The target is the ribosomal processing cysteine protease Prp from Thermovirga.

Target sequence: MTNVRIYREGRKIKAIEVEGHSGYDEYGKDIVCSALSTVVQMVELGIREVLKCSGYDVKQDKERGFMGIYLLDSEDCEKAQILLETAAKSLKAIENGYGDYVKVWEVAHND

Starting nanobody, numbered sequentially along the chain: EVQLVESGGGLVQPGGSLRLSCAASGRTSSINSKGWYRQAPGKGRELVAGIRVIINIKGYADSVKGRFTISRDNAKNTLYLQMNSLRPEDTAVYYCAFDDIAISPSGAEEADYWGQGTLVTVSS

This is the structural model for those sequences.
């Protein structure tokens, strides 16, 4: 089971994390994990290369199948929300298609 | 290289309150997740509350939401769990856990560092 966690502060997304193995099968696991990783990597690329914001960080651990992207406590890159909301919707769409292998968790908290 | 020591457990009546402390020593600059787990007798260990340090966002298990509050004091390198409106089903050994990357319900028992635990008993 691959777990996707979407962290919000108010209405703004602060982080997206992808962790674990899908359990689809060894080949299918690679396909599902690759799709999820591509969505997160596209967000990082957009923040870094298109928006040219530096107020973010990425954490990875291949052993745990983990990738996370984090907006640091800064308001300088507001347009990153377009990328993050698009990614959240894409990840939920993958969950709808692969719900036995992917679970999306909304860590939504009004502080 | 990180040592965690819990304190503050004890016996309390239903509806009562306790505050747990987790004193950390050693090098904690790389820690991205801090949290509290609990394990009732004969049950698996479950995540109760956690902080994702890099974004300072807190999360709670549904069973404790609104009753428990996780907090930290960076100057004292200490993590806290304020437990209010305690119920008999909150009886468990409570563990402090730190991790370089992530602590989550799906990643229970995968934290890098664990304390020894402190017993909380809620009984009339």

All structures and effects on binding described here are computed, and none has been measured.

## Trial 1: Positions 103 and 110

Ile103→Leu + Glu110→Trp changes the binder's CDR3. Ile103 has no lasting target contact, while Glu110 sits near the like-charged Glu19 of the target.

The predicted effect is positive, and both substitutions enter the baseline. Trp110 rests against target Arg64 and forms a backbone hydrogen bond with it; Leu103 stays out of contact. Replacing charge repulsion with aromatic packing is the likely benefit, although the substitutions are not tested separately.

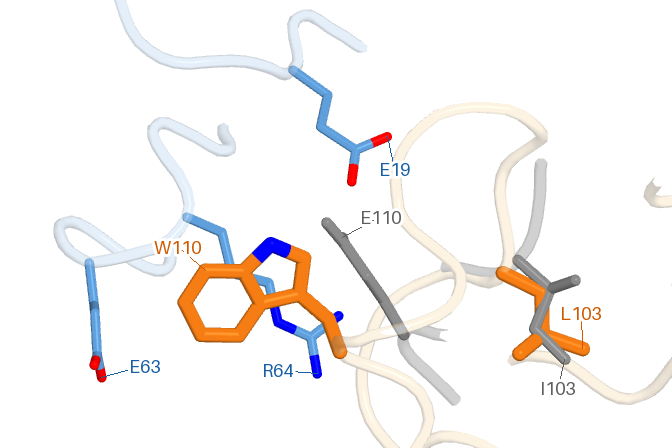
Glu110→Trp + Ile103→Leu near target Glu19, Glu63 and Arg64, with old side chains gray, new ones orange and target residues blue. Dashes in these pictures mark polar contacts in a single prediction; some don't hold up in repeat predictions, and the text doesn't count them.

## Trial 2: Positions 101 and 104

Ile101→Gln + Ser104→His stays within CDR3. Ile101 packs against target Arg64 and Phe66, and Ser104 grazes target Glu19.

The predicted effect is strongly negative, so the baseline stands. The variant cannot be placed reliably on the target. Polar glutamine may suit the phenylalanine surface poorly, and histidine may need more room than serine.

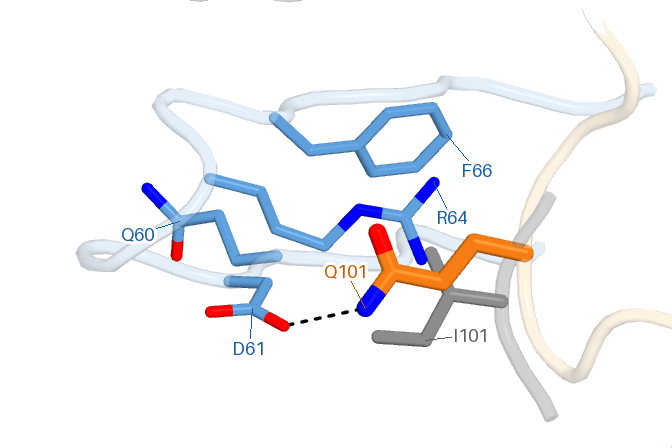
Ile101→Gln beside target Asp61, Arg64 and Phe66.

## Trial 3: Positions 57 and 58

Ile57→Glu + Lys58→Asn alters CDR2. Ile57 lies against target Tyr7 and Lys14, whereas Lys58 only brushes target Val107, His109 and Asp111.

This pair has a large negative predicted effect and is discarded. No dependable binding arrangement emerges. Although glutamate could pair with lysine, Ile57 probably contributes nonpolar packing that a carboxylate cannot replace.

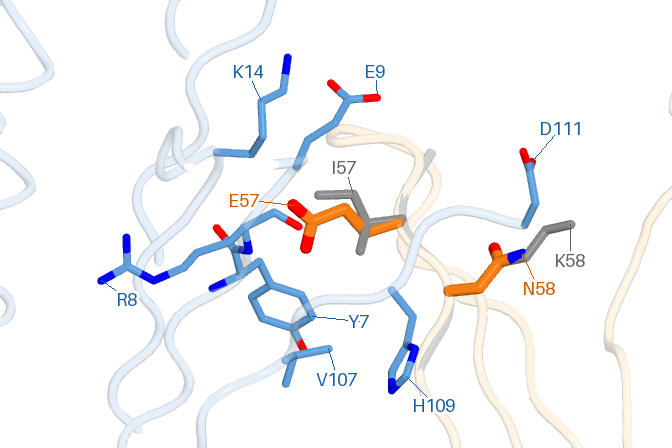
Ile57→Glu + Lys58→Asn, laid onto the earlier design's pose, near target Tyr7, Lys14, Val107 and His109.

## Trial 4: Positions 32 and 58

In Asn32→Phe + Lys58→Thr, the CDR1 asparagine being replaced packs against target Lys59. The binder's Lys58 has only its glancing contacts.

The predicted effect is sharply negative, and neither change is kept. The model finds no convincing complex. A bulky ring at position 32 might crowd the interface, but no contacts are available to establish a cause.

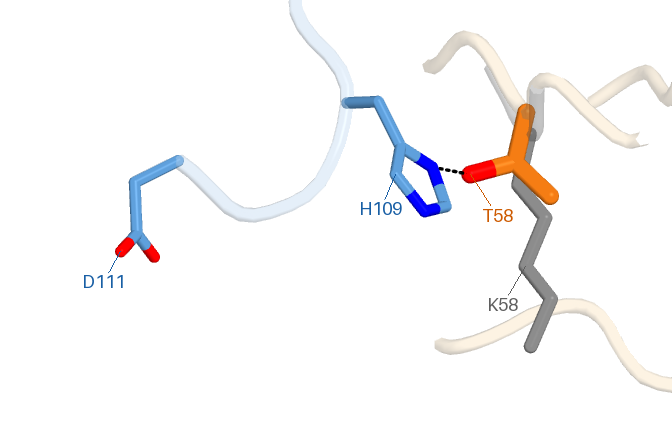
Lys58→Thr near target His109 and Asp111.

## Trial 5: Positions 52 and 101

Arg52→His + Ile101→Pro involves CDR2 and CDR3. Arg52 packs against target Tyr7 and Glu17, hydrogen-bonding to the first and forming a salt bridge with the second, but lies near the like-charged target Arg5. Ile101 covers target Arg64 and Phe66.

The baseline is unchanged, because the predicted effect is strongly negative. The variant's position on the target is uncertain. Histidine may fit poorly beside Glu17, or proline may distort CDR3 while giving up the isoleucine's packing.

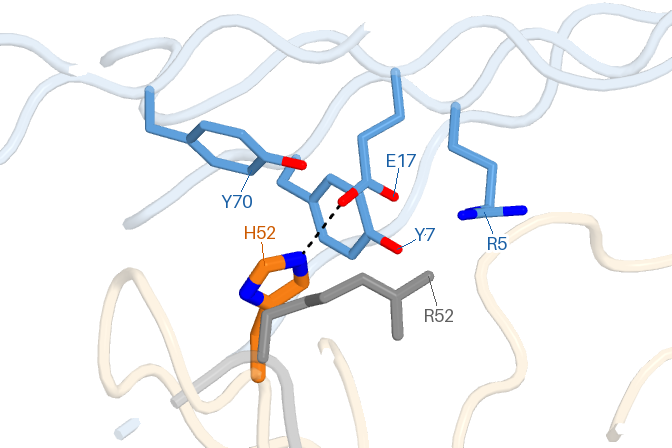
Arg52→His among target Arg5, Tyr7, Glu17 and Tyr70.

## Trial 6: Positions 52, 105 and 107

Arg52→Asn + Pro105→Glu + Gly107→His again replaces the arginine that binds target Tyr7 and Glu17. In CDR3, Pro105 just reaches target Arg5, and Gly107 has no persistent contact.

The predicted effect is strongly positive, and all three substitutions join the baseline. Asn52 still packs against Tyr7 and hydrogen-bonds to Glu17. Glu105 forms a salt bridge with Arg5 and lies against target Trp105, though it is also near the like-charged target Glu19. His107 grazes target Met1. Elsewhere, binder Ile54 gains packing against target Lys59, and binder Trp110 against Glu19.

A plausible explanation is that Arg5 now faces an opposite charge instead of a like one, while Glu17 keeps a partner. The credit cannot be divided among the substitutions.

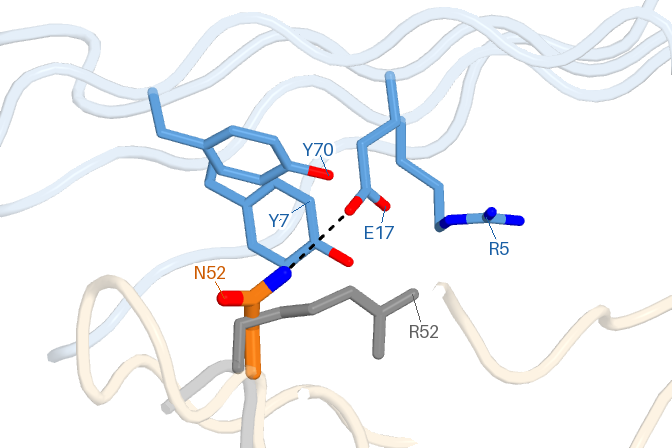
Arg52→Asn among target Arg5, Tyr7, Glu17 and Tyr70.

## Trial 7: Positions 55, 57 and 106

Ile55→Glu + Ile57→Trp + Ser106→Met replaces two CDR2 isoleucines and a CDR3 serine. Both isoleucines contact target Tyr7 and Lys14, with Ile55 also reaching target Tyr70 and Ile57 target His109. Ser106 hydrogen-bonds to target Asn3.

A large negative effect is predicted, and the variant is dropped. It has no reliable docked structure. Charge between the tyrosines, excess bulk at position 57 and loss of the serine hydroxyl could each contribute.

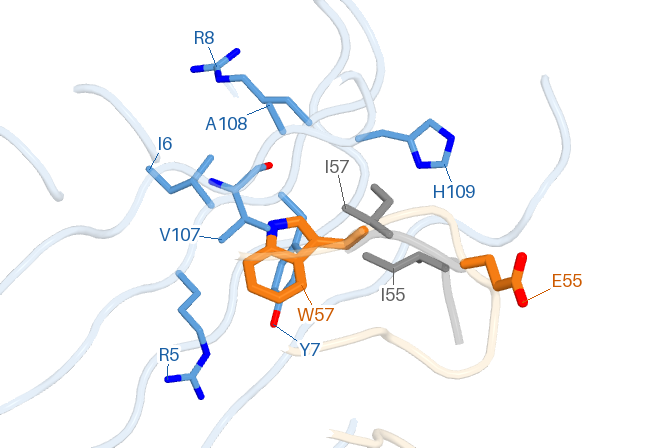
Ile57→Trp + Ile55→Glu, laid onto the earlier design's pose, near target Arg5, Tyr7, Val107 and His109.

## Trial 8: Positions 57, 102 and 106

Ile57→Val + Ala102→Val + Ser106→Gly changes side-chain sizes modestly. Ile57 touches target Tyr7, Lys14 and His109. In CDR3, Ala102 packs against target Phe66 and makes a backbone hydrogen bond with target Arg64, while Ser106 bonds to target Asn3.

The predicted effect is nevertheless strongly negative, leaving the baseline in place. Val57 retains only Tyr7, Val102 keeps Phe66 but loses the Arg64 bond, and Gly106 merely brushes Asn3 and target Glu19. Binder Asn52 and Ile101 also lose their packing against Tyr7 and Arg64, respectively. Small changes in shape appear to loosen both loops.

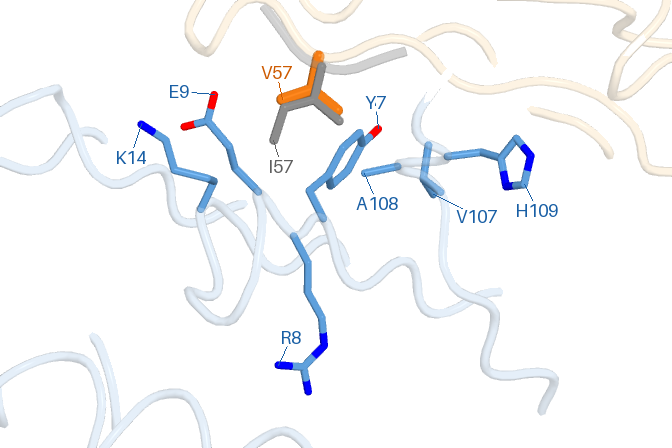
Ile57→Val near target Tyr7, Lys14 and His109.

## Trial 9: Positions 55 and 104

Ile55→Glu + Ser104→Tyr replaces the isoleucine lying against target Tyr7, Lys14 and Tyr70, and a serine that now hydrogen-bonds to target Glu19.

Here the predicted effect is heavily negative, and the pair is set aside. No credible complex is obtained. Glu55 and a ring at position 104 have each appeared in an earlier unfavorable variant, so either the charge or the bulk may be responsible.

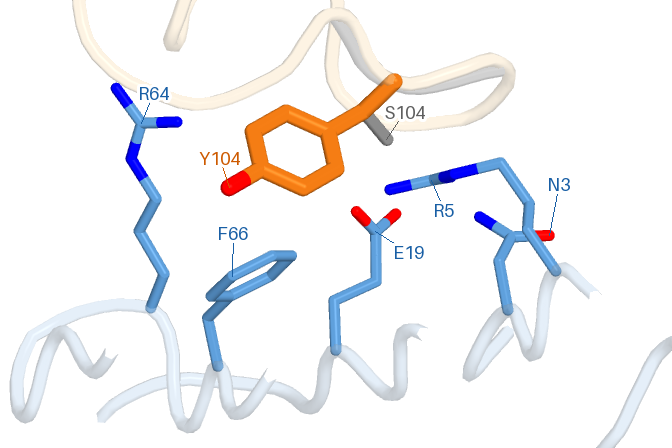
Ser104→Tyr, laid onto the earlier design's pose, near target Asn3, Arg5, Glu19 and Phe66.

## Trial 10: Positions 102 and 110

Ala102→Gly + Trp110→Glu removes a methyl group and restores the original glutamate. Both old residues make backbone hydrogen bonds with target Arg64. Ala102 also packs against target Phe66, and Trp110 against target Glu19, Gly20 and Arg64.

The substitutions are not retained, as their predicted effect is strongly negative. Gly102 only skims target Arg5, and Glu110 has no stable contact. Binder Ser104 loses its bond to Glu19, and binder Glu105 loses its Arg5 salt bridge along with its proximity to Glu19. Binder Asn52 does gain a hydrogen bond to target Tyr7. The spread of losses suggests that Ala102, Trp110 or both hold CDR3 in position.

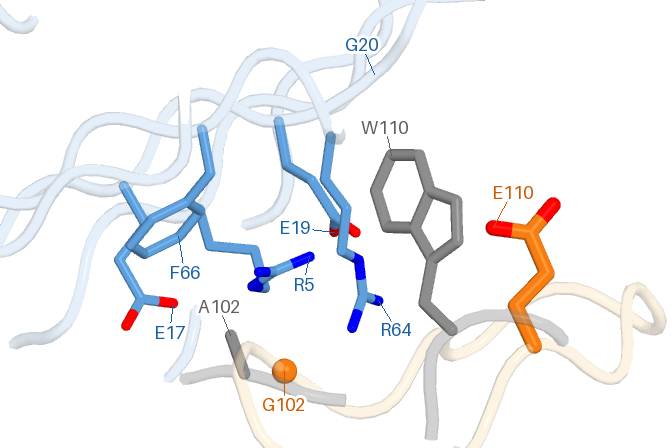
Ala102→Gly + Trp110→Glu near target Arg5, Glu19, Arg64 and Phe66.

## Trial 11: Positions 106 and 107

Ser106→Arg + His107→Gln changes neighbors in CDR3. Ser106 hydrogen-bonds to target Asn3, and His107 lightly touches target Met1.

The predicted effect is negative by a wide margin, so the baseline holds. Arg106 keeps a hydrogen bond to Asn3 and packs against Met1 and Asn3, while Gln107 makes no lasting contact. Binder Trp110, however, loses its backbone bond to target Arg64. The new side chains may shift the loop, so that local gains cost an anchor elsewhere.

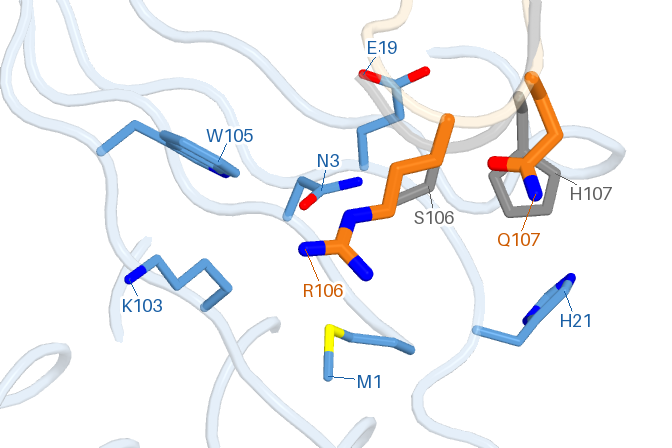
Ser106→Arg + His107→Gln near target Met1, Asn3, Glu19 and His21.

## Trial 12: Positions 57 and 101

Ile57→Val + Ile101→Val shortens each side chain by one carbon. Ile57 meets target Tyr7, Lys14 and His109, and Ile101 meets target Asp61, Arg64 and Phe66.

The predicted effect is negative, and both isoleucines stay. The valines keep all these partners except His109. They probably fill the space less completely, since touching the same residues does not guarantee equally close packing.

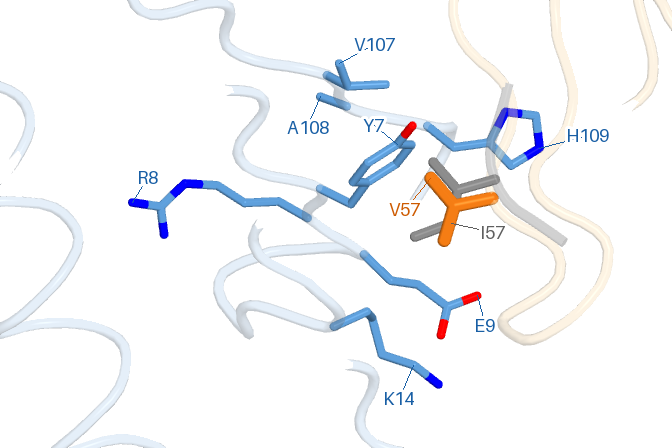
Ile57→Val beside target Tyr7, Lys14 and His109.

## Trial 13: Positions 54 and 112

Ile54→Val + Asp112→Glu is another conservative pair. Ile54 in CDR2 rests on target Lys59 and Tyr70, while Asp112 in CDR3 has marginal contact with target Arg64.

The predicted effect is about neutral, and the baseline is kept. Val54 only grazes target Leu72, and Glu112 has no sustained contact. The packing of Ile54 thus seems dispensable, unless the second substitution compensates.

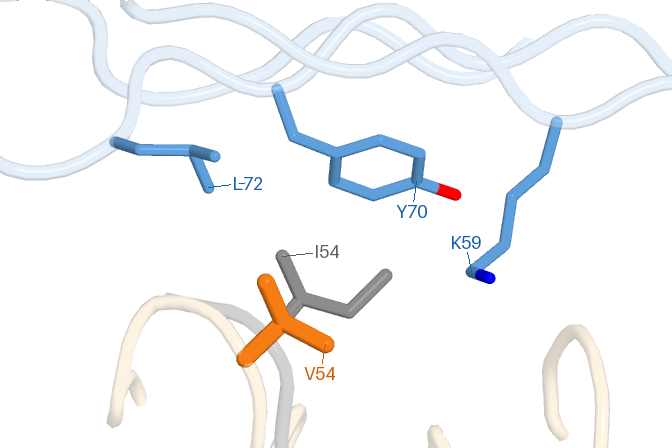
Ile54→Val near target Lys59, Tyr70 and Leu72.

## Trial 14: Positions 55 and 105

Ile55→Trp + Glu105→Gln enlarges one residue and neutralizes another. Ile55 contacts target Tyr7, Lys14 and Tyr70. Glu105 pairs with target Arg5, packs against target Trp105 and lies near target Glu19.

With a strongly negative predicted effect, this variant is passed over. Its binding orientation is unresolved. Tryptophan may be too large for the space between the tyrosines, and glutamine gives up the salt bridge even as it relieves repulsion from Glu19.

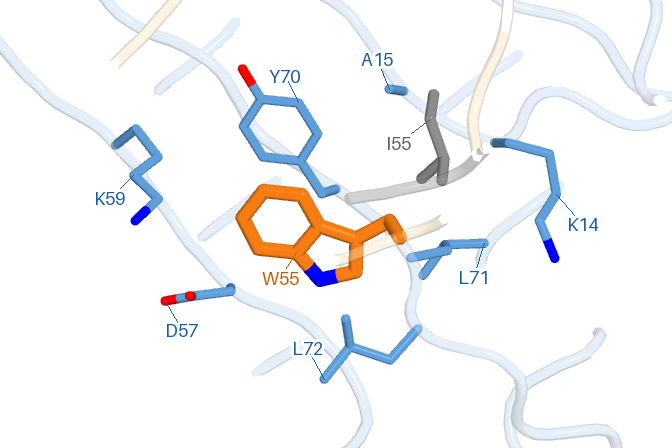
Ile55→Trp near target Lys14, Lys59, Tyr70 and Leu72.

## Trial 15: Positions 58 and 100

Lys58→Asn + Asp100→Lys concerns peripheral residues. Lys58 in CDR2 brushes target Val107, Ala108 and His109, and Asp100 in CDR3 has no regular target partner.

The predicted effect is positive, making this variant the baseline. Asn58 grazes Val107 and Ala108, Lys100 remains out of contact, and binder Ile57 loses its packing against His109. These contacts do not explain the gain. Because Asn58 is tolerated here, Glu57 becomes the likelier cause of the loss in trial 3.

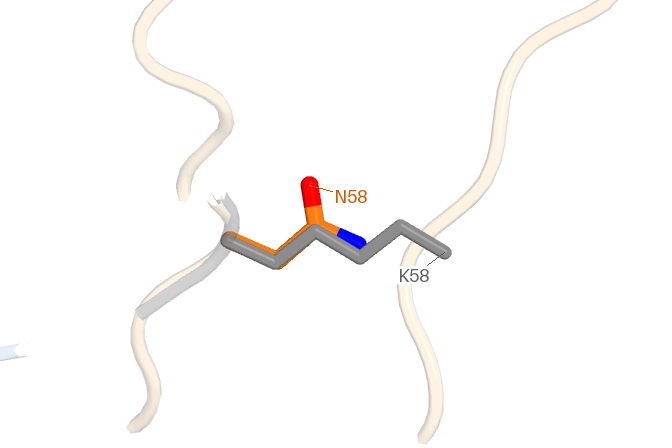
Lys58→Asn, with no target residue close enough to be drawn.

## Trial 16: Positions 99 and 106

Asp99→Ser + Ser106→Pro replaces two polar residues in CDR3. Asp99 forms a salt bridge with target Arg64, and Ser106 a hydrogen bond with target Asn3.

The predicted effect is strongly negative, and neither substitution is carried forward. Ser99 only just reaches Arg64, and Pro106 has no steady partner. Binder Asp112 takes up a salt bridge with Arg64, and binder Glu105 moves away from target Glu19. However, binder Ala102 loses its backbone bond to Arg64, and binder Asn52 its packing against target Tyr7. The replacement salt bridge apparently cannot offset the wider rearrangement.

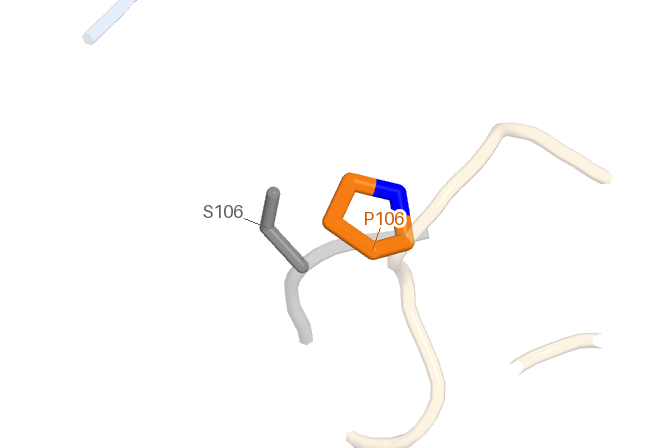
Ser106→Pro, with the old binder laid onto the new pose and no target residue close enough to be drawn.

## Trial 17: Positions 102 and 105

Ala102→Thr + Glu105→Pro adds a hydroxyl and restores the original proline. Ala102 contacts target Phe66 and bonds through its backbone to target Arg64. Glu105 packs against target Arg5 and Trp105, forming a salt bridge with Arg5 while lying near target Glu19.

The baseline remains, since the predicted effect is negative. Thr102 preserves the alanine's contacts and adds hydrogen bonds to Arg5 and target Glu17. Pro105 packs against target Asn3 and Trp105, and binder Ile57 regains target His109. The lost salt bridge may outweigh these additions, although threonine could carry its own cost.

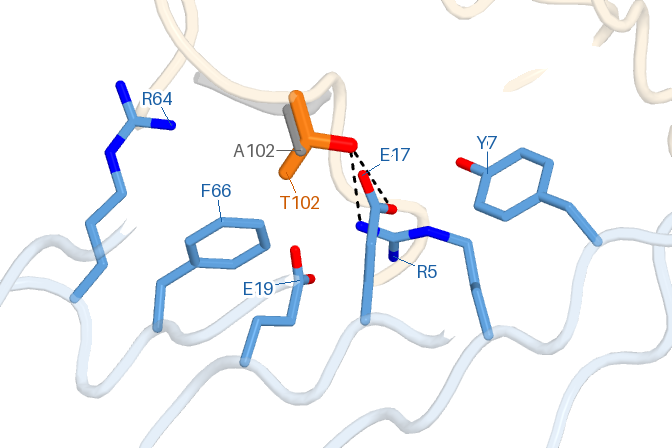
Ala102→Thr among target Arg5, Glu17, Arg64 and Phe66.

## Trial 18: Positions 55 and 57

Ile55→Pro + Ile57→Asn replaces both isoleucines that cover target Tyr7 and Lys14; Ile55 also touches target Tyr70.

The predicted effect is strongly negative, and the pair is rejected. The binder has no well-defined placement. Proline may bend CDR2, while asparagine offers little nonpolar surface for the tyrosine ring.

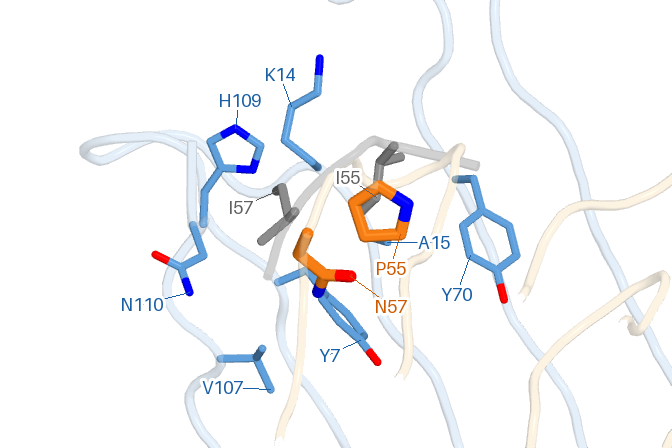
Ile55→Pro + Ile57→Asn near target Tyr7, Lys14 and Tyr70.

## What the predictions favor

The best design is the baseline from trial 15, carrying Arg52→Asn + Lys58→Asn + Asp100→Lys + Ile103→Leu + Pro105→Glu + Gly107→His + Glu110→Trp. Its interface is modelled with confidence, and its predicted binding is far better than that of the starting nanobody.

Final sequence: EVQLVESGGGLVQPGGSLRLSCAASGRTSSINSKGWYRQAPGKGRELVAGINVIININGYADSVKGRFTISRDNAKNTLYLQMNSLRPEDTAVYYCAFDKIALSESHAEWADYWGQGTLVTVSS

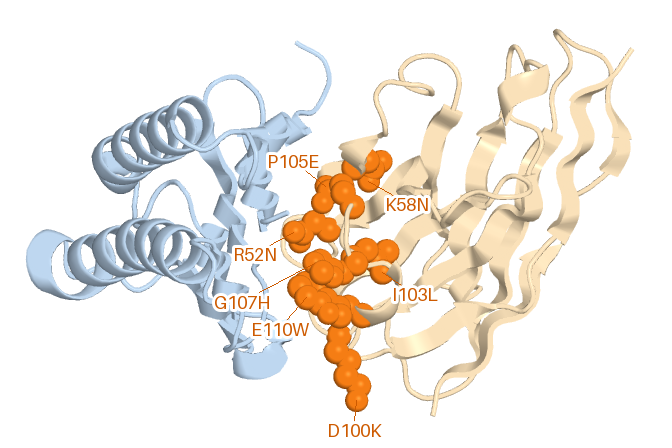
The final complex, with the target pale blue, the binder pale orange and side chains that differ from the start as orange spheres.

Against target Tyr7, Lys14 and Tyr70, the predictions favor medium-sized nonpolar side chains, supplied by binder Ile55 and Ile57. Binder Ile54 appears more tolerant. Around target Arg5, Glu17 and Glu19, they favor neutral Asn52 bonding to Glu17, acidic Glu105 pairing with Arg5, and small, polar Ser104 bonding to Glu19. Binder Ser106 adds a hydrogen bond to target Asn3.

Target Arg64 and Phe66 anchor CDR3. The favored binder residues there are Asp99 for a salt bridge, Ile101 for nonpolar packing, and compact Ala102 and aromatic Trp110 for packing and backbone hydrogen bonds.

Because substitutions always come in groups, warnings about single positions are inferences. The predictions argue against charged, polar, bulky or shortened replacements for binder isoleucines 55, 57 and 101, rings at position 104, and replacing Ala102 or Ser106. They also disfavor removing the acids that pair with target Arg5 and Arg64, or returning to glutamate at binder position 110.